The target is a polymerase nucleotidyl transferase domain-containing protein from Brevibacterium.

Target sequence: MRSEAESEMLRLVRSHASELIDSLAELGGRDISVFGSVARGEDGPDSDVDLLVDLDESVGLFRLLEMRAVAEQILGRKVDVIPRRDLKAEVLEAALLDEYRL

Starting binder sequence: NEFEGLSPEEKRAVELFIEALEMIAKIRDKFMKGPNGKSWKENAKEELQNLQKYIPNADFLIEYFKAVFDQ

A model of the two together, with the target as the first chain:
């Protein structure tokens, strides 16, 4: 069977890419990528959507939490917003191998 | 008990802080440090201190903080 289709969840995220980009930019988040199981097409019904995001310097804990909430509202699923900055090297390498940039 | 005596706005702020602690617990092992060049613990401690300044009887949150950082 040809792996022609990304997961349904990756297609859902892509279909909302403009809204995610605009809404997260308003909160100080840029350069959004999907990574992890959704990006690999290995997601299940209970998988979180993992988003890799560059944060403006001003973004603290509550703004990061707000980004997660907004992304969850847009996508209708659980989201982890993972700052790109200060990730452990092996974590960043793995995320970049899977990365689907929005 | 102490949570039930809070105003709706105070309850929301406390709930957001607890939610932030849960998020940190889930993701912190992926990072060298948290936002703004500070550890996740330092970021959370600053927010706890802010809540303690403006919410009477917010000290019960110290145990929530310890549950995440003193494990």
């Amino acid at each position: 069977m040809r792996s022609e289709a990304e997961s349904e969840m990756l297609r859902l995220v892509r279909s909302h890419a403009s809204e995610l980009i605009d809404s997260l930019a308003e909160l100080g988040g840029r350069d959004i990528s999907v990574f992890g199981s959704v990006a690999r097409g290995e997601d299940g019904p209970d998988s979180d959507v993992d988003l890799l995001v560059d944060l403006d310097e001003s973004v603290g804990l509550f703004r990061l939490l707000e980004m997660r909430a907004v992304a969850e509202q847009i996508l209708g699923r659980k989201v982890d917003v993972i700052p790109r900055r200060d990730l452990k090297a092996e974590v960043l390498e793995a995320a970049l191998l899977d990365e689907y940039r929005l | 008990n102490e949570f039930e005596g809070l105003s709706p706005e105070e309850k929301r702020a406390v709930e957001l802080f607890i939610e932030a602690l849960e998020m940190i617990a889930k993701i912190r092992d992926k990072f060298m440090k948290g936002p703004n060049g500070k550890s996740w613990k330092e970021n959370a401690k600053e927010e706890l201190q802010n809540l303690q300044k403006y919410i009477p009887n917010a000290d019960f949150l110290i145990e929530y903080f310890k549950a995440v950082f003193d494990q």

All structures and outcomes below are computed rather than measured, and should be read as plausible but untested predictions.

## Candidate 1: positions 16, 20 and 24

In the binder's first helix, Leu16 to Val, Ala20 to Asp and Ile24 to Val are made together. Predicted affinity falls sharply, and the starting sequence remains the working design. The original residues rest against the target's Leu65, Phe62 and Leu61, respectively, whereas the candidate cannot be placed reliably on the target. Shortening two nonpolar side chains and putting a charge beside a hydrophobic patch could all do harm, but their effects cannot be separated.

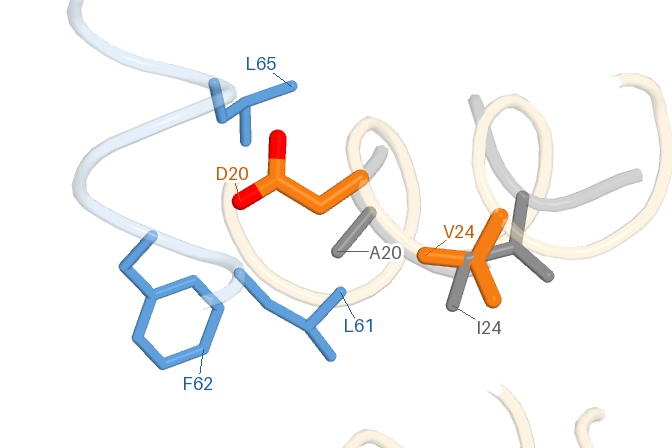
Ala20 to Asp and Ile24 to Val on the earlier pose, with old side chains gray, new ones orange and the target's Leu61, Phe62 and Leu65 blue. These views use one predicted model apiece and draw its polar contacts as dashes; some don't hold up in repeat predictions, and the text doesn't count them.

## Candidate 2: position 33

Lys33 to Ser, in the loop between the binder's helices, is superior by the score and enters the working design. The lysine lies against target Asp86, while the serine meets target Lys88. Elsewhere, binder Met23 gains contact with target Arg68 and binder Trp40 with target Leu55 and Gly60, although binder Phe31 and Met32 loosen their hold. A small, neutral residue may let the helices settle more closely.

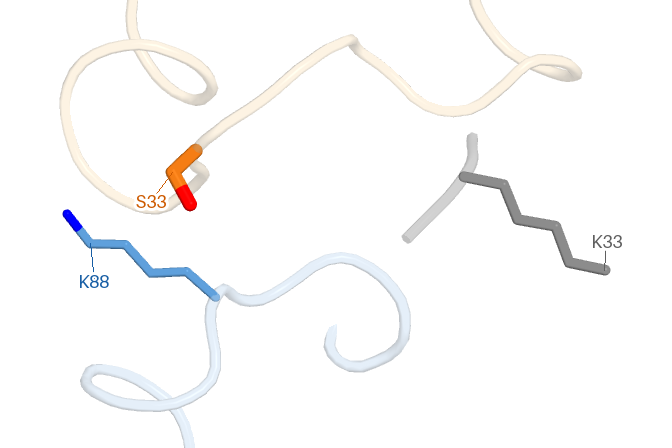
Lys33 to Ser beside target Lys88, with the old binder laid onto the new pose.

## Candidate 3: position 31

Phe31 to Gly, at the end of the binder's first helix, brings a large fall in predicted affinity and is dropped. In this model the phenylalanine only grazes target Leu87 and Lys88, and the glycine makes no lasting contact. So small a loss does not explain the result. Glycine's flexibility may also weaken the end of the helix.

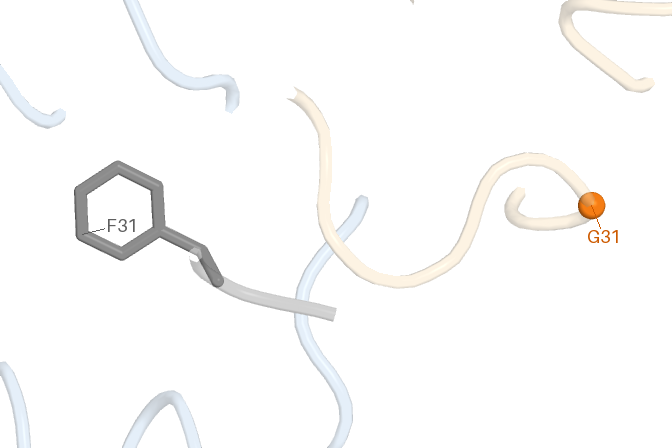
Phe31 to Gly, overlaid on the new pose, with no target residue near enough to draw.

## Candidate 4: position 32

With Met32 to Leu in the binder's loop, predicted affinity is essentially unchanged, so the working design keeps methionine. The residue trades contact with target Asp86 for Pro83 and Leu87, and binder Ser33 gains a backbone hydrogen bond to target Asp86. The two similarly sized nonpolar side chains appear to serve equally well.

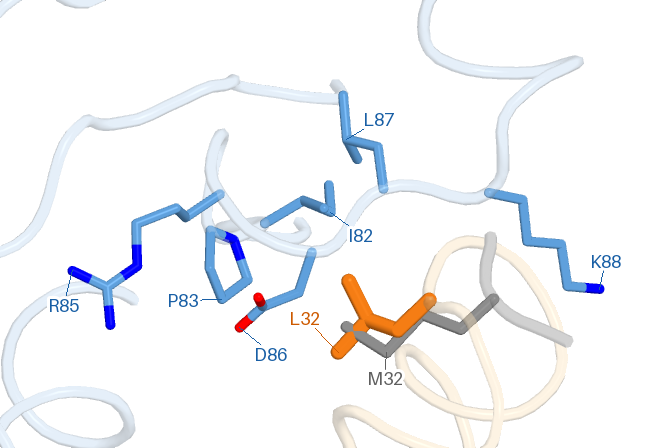
Met32 to Leu near the target's Pro83, Asp86 and Leu87.

## Candidate 5: positions 27, 32 and 39

This candidate combines Ile27 to Leu, Met32 to Leu and Ser39 to Lys. Predicted affinity rises, and all three join the working design. In the first helix, Ile27's contact with target Ile82 gives way to light contacts with target Leu64 and the strand from Asp80 to Pro83. Binder Leu32 adds target Pro83 to Asp86, and the Ser33 backbone bond reappears. In the second helix, Lys39 brushes target Glu57 and Val59, which serine did not reach, and its positive charge may suit this acidic target. Leu32 alone made no difference, suggesting that the gain needs at least one of the other substitutions.

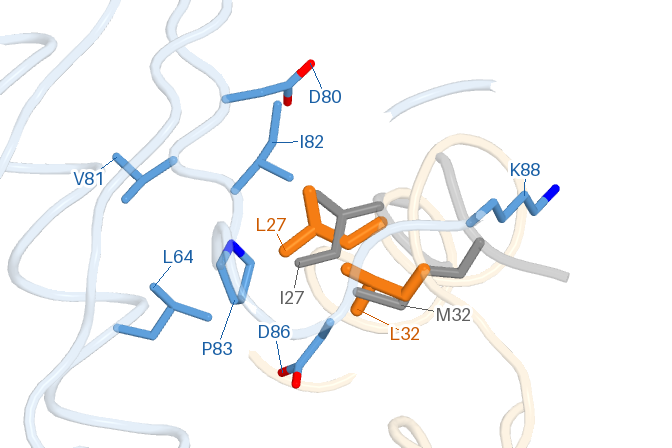
Ile27 to Leu and Met32 to Leu near the target's Leu64, Ile82, Pro83 and Asp86.

## Candidate 6: position 31

Phe31 to Gly, made in the updated working design, is far inferior by the score and is discarded. Here the binder's ring sits against target Phe35, Asp80 and Ile82, and its backbone hydrogen-bonds to that of target Lys88. Glycine keeps the bond but loses all of that packing, which suggests that the side chain is what matters.

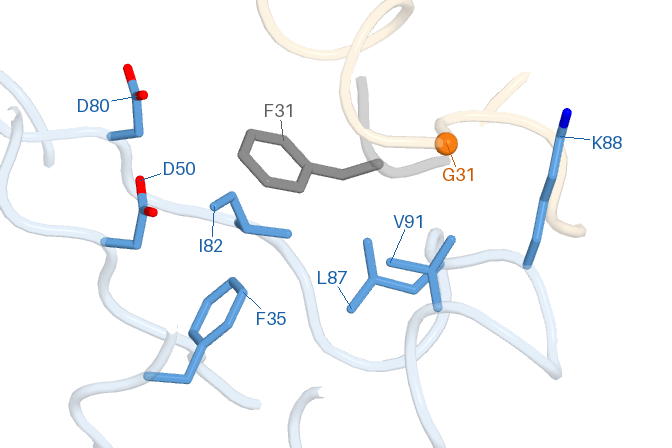
Phe31 to Gly among the target's Phe35, Asp80, Ile82 and Lys88.

## Candidate 7: position 13

Ala13 to Leu, in the binder's first helix, leaves predicted affinity level and is not kept. Neither residue stays in contact with the target, so the added hydrophobic surface seems to have no partner there.

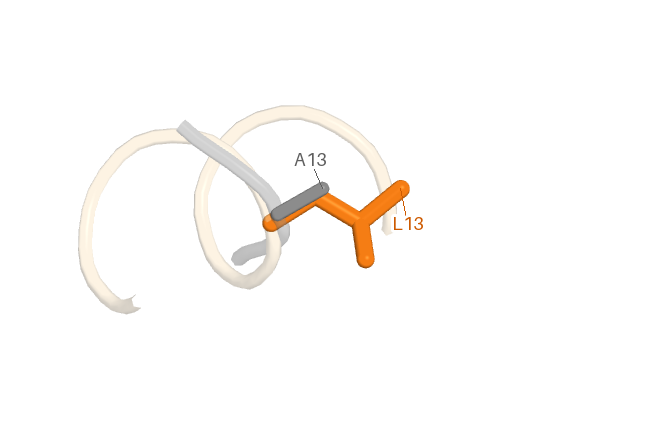
Ala13 to Leu, with no target residue close enough to show.

## Candidate 8: positions 27, 32 and 43

Leu27 to Ile, Leu32 to Gln and Asn43 to Ile together lower predicted affinity, and the working design stands. Binder Ile27 only skims target Val81 and Ile82, a narrower reach than leucine's. Gln32 leaves target Pro83 and Asp86 for a faint contact with Lys88. In the second helix, Ile43 still meets target Gly60 and Leu61, but it lacks the amide with which asparagine hydrogen-bonds to the Leu61 backbone. The backbone bonds from binder Phe31 and Ser33 also disappear, so there are several possible causes.

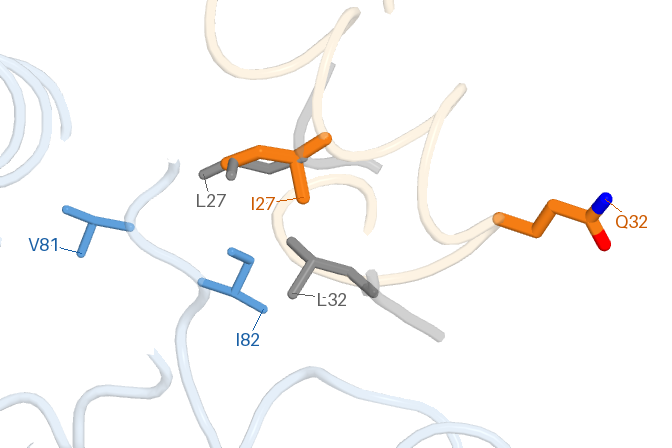
Leu32 to Gln and Leu27 to Ile, overlaid on the new pose, with target Val81 and Ile82.

## Candidate 9: position 32

Returning Leu32 to Met gives about the same score, and leucine stays. The binder's methionine touches target Asp86 but not Pro83. Hydrogen bonds from binder Asp29 to target Lys88 and from binder Ser33 to target Asp86 lapse, while binder Leu27 gains contact with target Asp80. These loop contacts appear to be exchangeable at little cost.

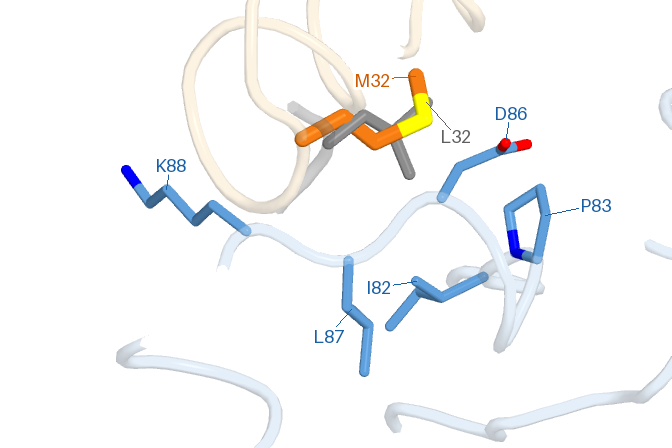
Leu32 to Met near the target's Pro83 and Asp86.

## Candidate 10: position 24

Ile24 to Thr, in the binder's first helix, is inferior by the score and is set aside. Isoleucine lightly touches target Leu61 and Leu64, whereas threonine reaches only Leu61. A shorter side chain bearing a hydroxyl is probably a poorer match for these leucines, so even a light hydrophobic contact may be worth preserving.

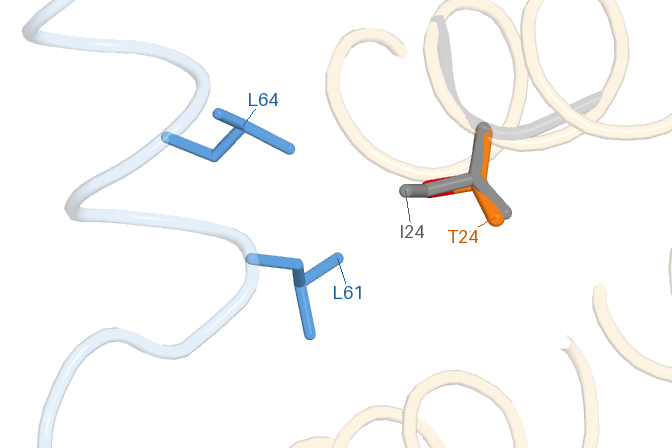
Ile24 to Thr beside the target's Leu61 and Leu64.

## Candidate 11: positions 20, 30 and 31

Ala20 to Gly, Lys30 to Phe and Phe31 to Gly all alter the binder's first helix. Predicted affinity falls steeply, and none is retained. Gly20 gives up alanine's close fit against target Leu61 and Phe62, and Gly31 keeps only slight contacts with target Asp86 and Lys88. Where Lys30 was marginal, Phe30 reaches target Phe35, Ile82 and Val91, partly covering the surface that Phe31 vacates. Moving the ring one position earlier does not rescue the design, at least alongside Gly20.

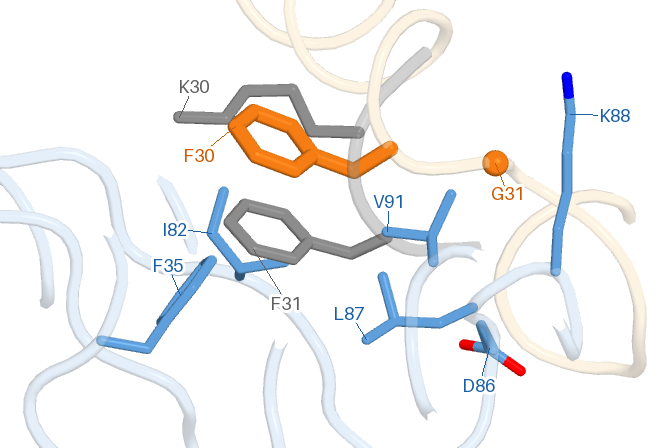
Phe31 to Gly and Lys30 to Phe, overlaid on the new pose, near target Phe35, Ile82, Lys88 and Val91.

## Candidate 12: position 16

For Leu16 to Phe, in the binder's first helix, predicted affinity holds steady, and the working design keeps leucine. The ring lies more firmly against target Phe62 and Leu65 than leucine does. This part of the hydrophobic patch seems to accommodate extra bulk without rewarding it.

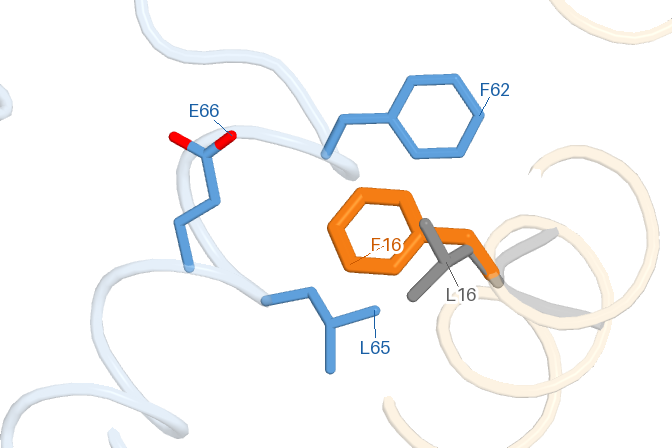
Leu16 to Phe next to the target's Phe62, Leu65 and Glu66.

## Candidate 13: positions 32, 33 and 43

The combination of Leu32 to Phe, Ser33 to Glu and Asn43 to Ile is inferior by the score and goes no further. Binder Phe32 preserves the contacts with target Pro83 and Asp86. Glu33 loses the backbone bond to target Asp86, whose charge may repel it, and only brushes Lys88. Ile43 again forfeits the hydrogen bond to target Leu61. That loss is shared with candidate 8, which makes it a suspect, though Asn43 to Ile is not tested alone.

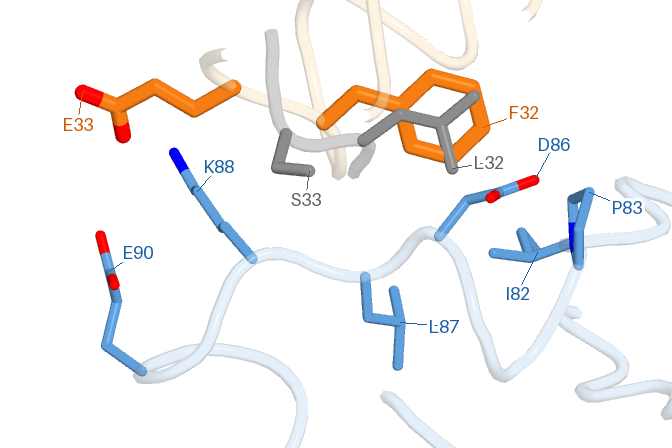
Leu32 to Phe and Ser33 to Glu near the target's Pro83, Asp86 and Lys88.

## Candidate 14: position 32

Leu32 to Ala makes no appreciable difference to predicted affinity and is not adopted. The binder's alanine contacts target Lys88 in place of Pro83 and Asp86. Hydrogen bonds from binder Asp29, Phe31 and Ser33 are lost, while binder Lys30 forms salt bridges with target Asp48, Asp50 and Asp80. These may offset the losses, and a large side chain at position 32 appears dispensable.

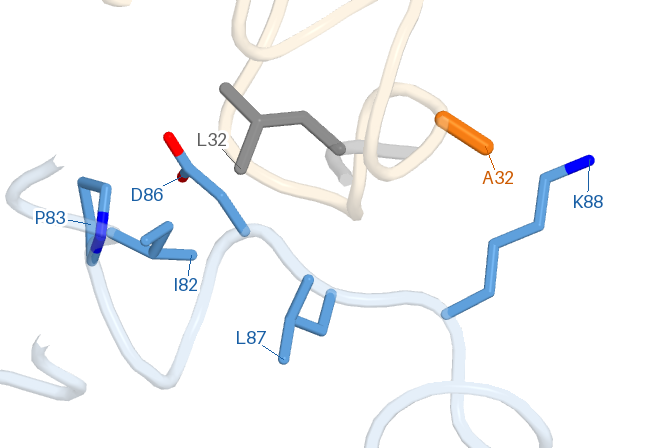
Leu32 to Ala near the target's Pro83, Asp86 and Lys88.

## Candidate 15: position 36

With Asn36 to Ala in the binder's second helix, predicted affinity rises, and the candidate becomes the working design. Both residues touch target Asp86, so the local contact does not explain the gain. Alanine favors helices more than asparagine does and may steady this segment. Elsewhere, binder Leu16, Lys26 and Ser33 gain contacts with target Leu65, Asp80 and Lys88, respectively, while binder Ala20 leaves target Phe62 and binder Leu32 leaves target Pro83.

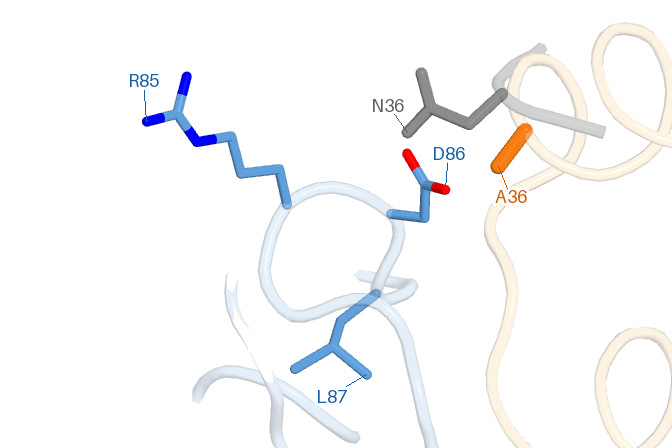
Asn36 to Ala beside the target's Arg85, Asp86 and Leu87.

## Candidate 16: positions 20, 31 and 32

Made together, Ala20 to Leu, Phe31 to Val and Leu32 to Met reduce predicted affinity and are left behind. Binder Leu20 extends alanine's contact with target Leu61 to Phe62 and Leu65, while Met32 slips from target Asp86 to a faint contact with Lys88. Val31 meets target Asp86 but abandons Phe35, Asp80, Ile82 and the backbone bond to Lys88. Since methionine was tolerated earlier, the missing ring is the likeliest cause, although Leu20 could contribute.

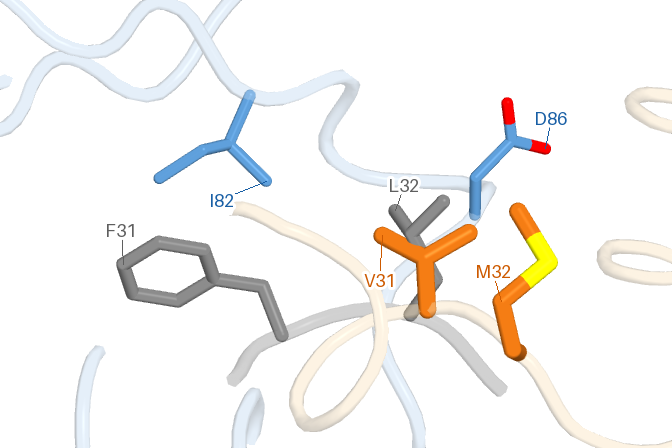
Phe31 to Val and Leu32 to Met, overlaid on the new pose, with target Ile82 and Asp86.

## Candidate 17: position 31

Phe31 to Gly, now in the design carrying Ala36, scores as far inferior and is dropped. The ring's contacts and the backbone bond give way to glancing contacts with target Asp86, Leu87 and Lys88. Binder Leu27 and Lys30 close in on target Ile82, but binder Leu16 and Phe17 lose contacts with the target's helix. The ring may therefore help position the whole first helix.

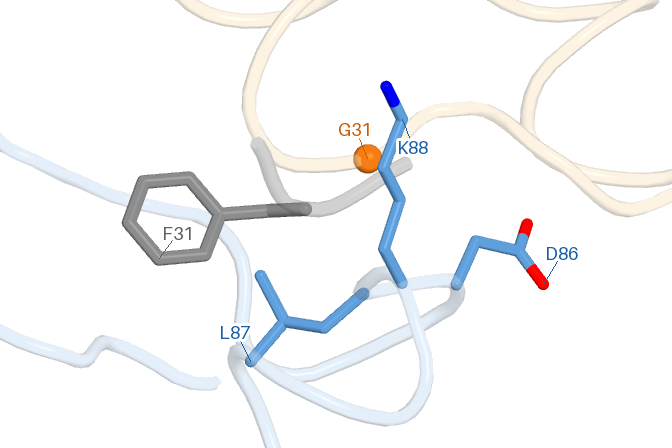
Phe31 to Gly, overlaid on the new pose, near target Asp86, Leu87 and Lys88.

## Candidate 18: positions 17, 30 and 31

Phe17 to Tyr, Lys30 to Met and Phe31 to Gly produce a large fall in predicted affinity, so the working design is unchanged. The binder shifts on the target. Tyr17 loses phenylalanine's contacts with target Leu61 and Phe62, and Gly31 again leaves target Phe35, Asp80 and Ile82. Met30, unlike the lysine, lies against target Ile82 and Leu87 and takes over the backbone bond to Lys88. Salt bridges from binder Glu19 to target Arg68 and from binder Lys26 to target Asp48 break. Gly31 alone is very costly, so the effects of the other substitutions remain unknown.

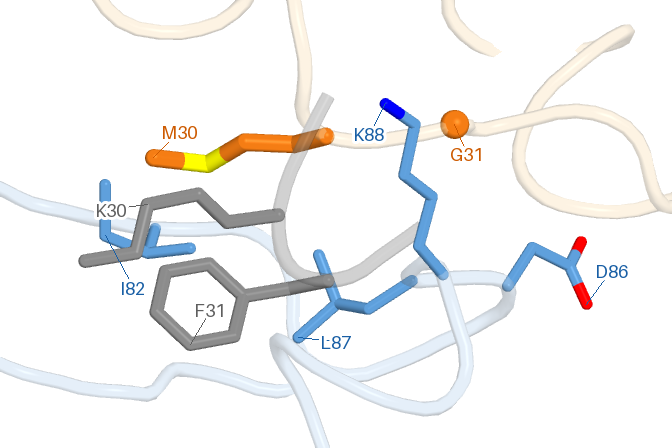
Phe31 to Gly and Lys30 to Met, overlaid on the new pose, near target Ile82, Asp86, Leu87 and Lys88.

## The resulting design

The best design is candidate 15, which carries Ile27 to Leu, Met32 to Leu, Lys33 to Ser, Asn36 to Ala and Ser39 to Lys. It is far superior to the start by the score, and its interface is modelled with confidence.

Final binder sequence: NEFEGLSPEEKRAVELFIEALEMIAKLRDKFLSGPAGKKWKENAKEELQNLQKYIPNADFLIEYFKAVFDQ

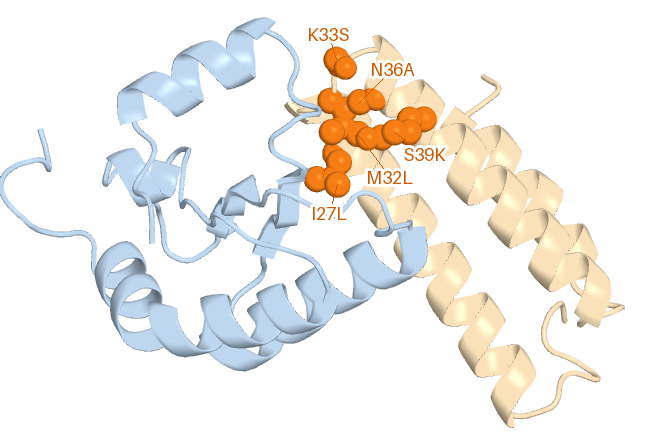
The final complex, with the target pale blue, the binder pale orange and side chains that differ from the start as orange spheres.

The predictions favor a binder that covers two hydrophobic areas. Against target Phe35 and Ile82, they strongly favor the large aromatic ring of binder Phe31. Over target Leu61, Phe62, Leu64 and Leu65, they favor a nonpolar face formed by binder Leu16, Phe17, Ala20, Met23, Ile24 and Trp40.

Polar contacts border these areas in the final model. Binder Glu19 pairs with target Arg68, binder Lys26 with target Asp48 and Asp80, and binder Lys39 with target Asp86, while binder Asn43 hydrogen-bonds to the target's Leu61 backbone. None of these pairings is tested in isolation. Near target Asp86 and Lys88, the predictions favor small, uncharged residues at binder positions 33 and 36, while position 32 accepts leucine, methionine or alanine.

They offer no reward for extra bulk at binder positions 13 or 16, and they argue against glycine at 31 or threonine at 24. On weaker evidence from combined substitutions, they also discourage valine at 31, aspartate at 20, glutamate at 33 and the loss of the hydrogen-bonding side chain at 43.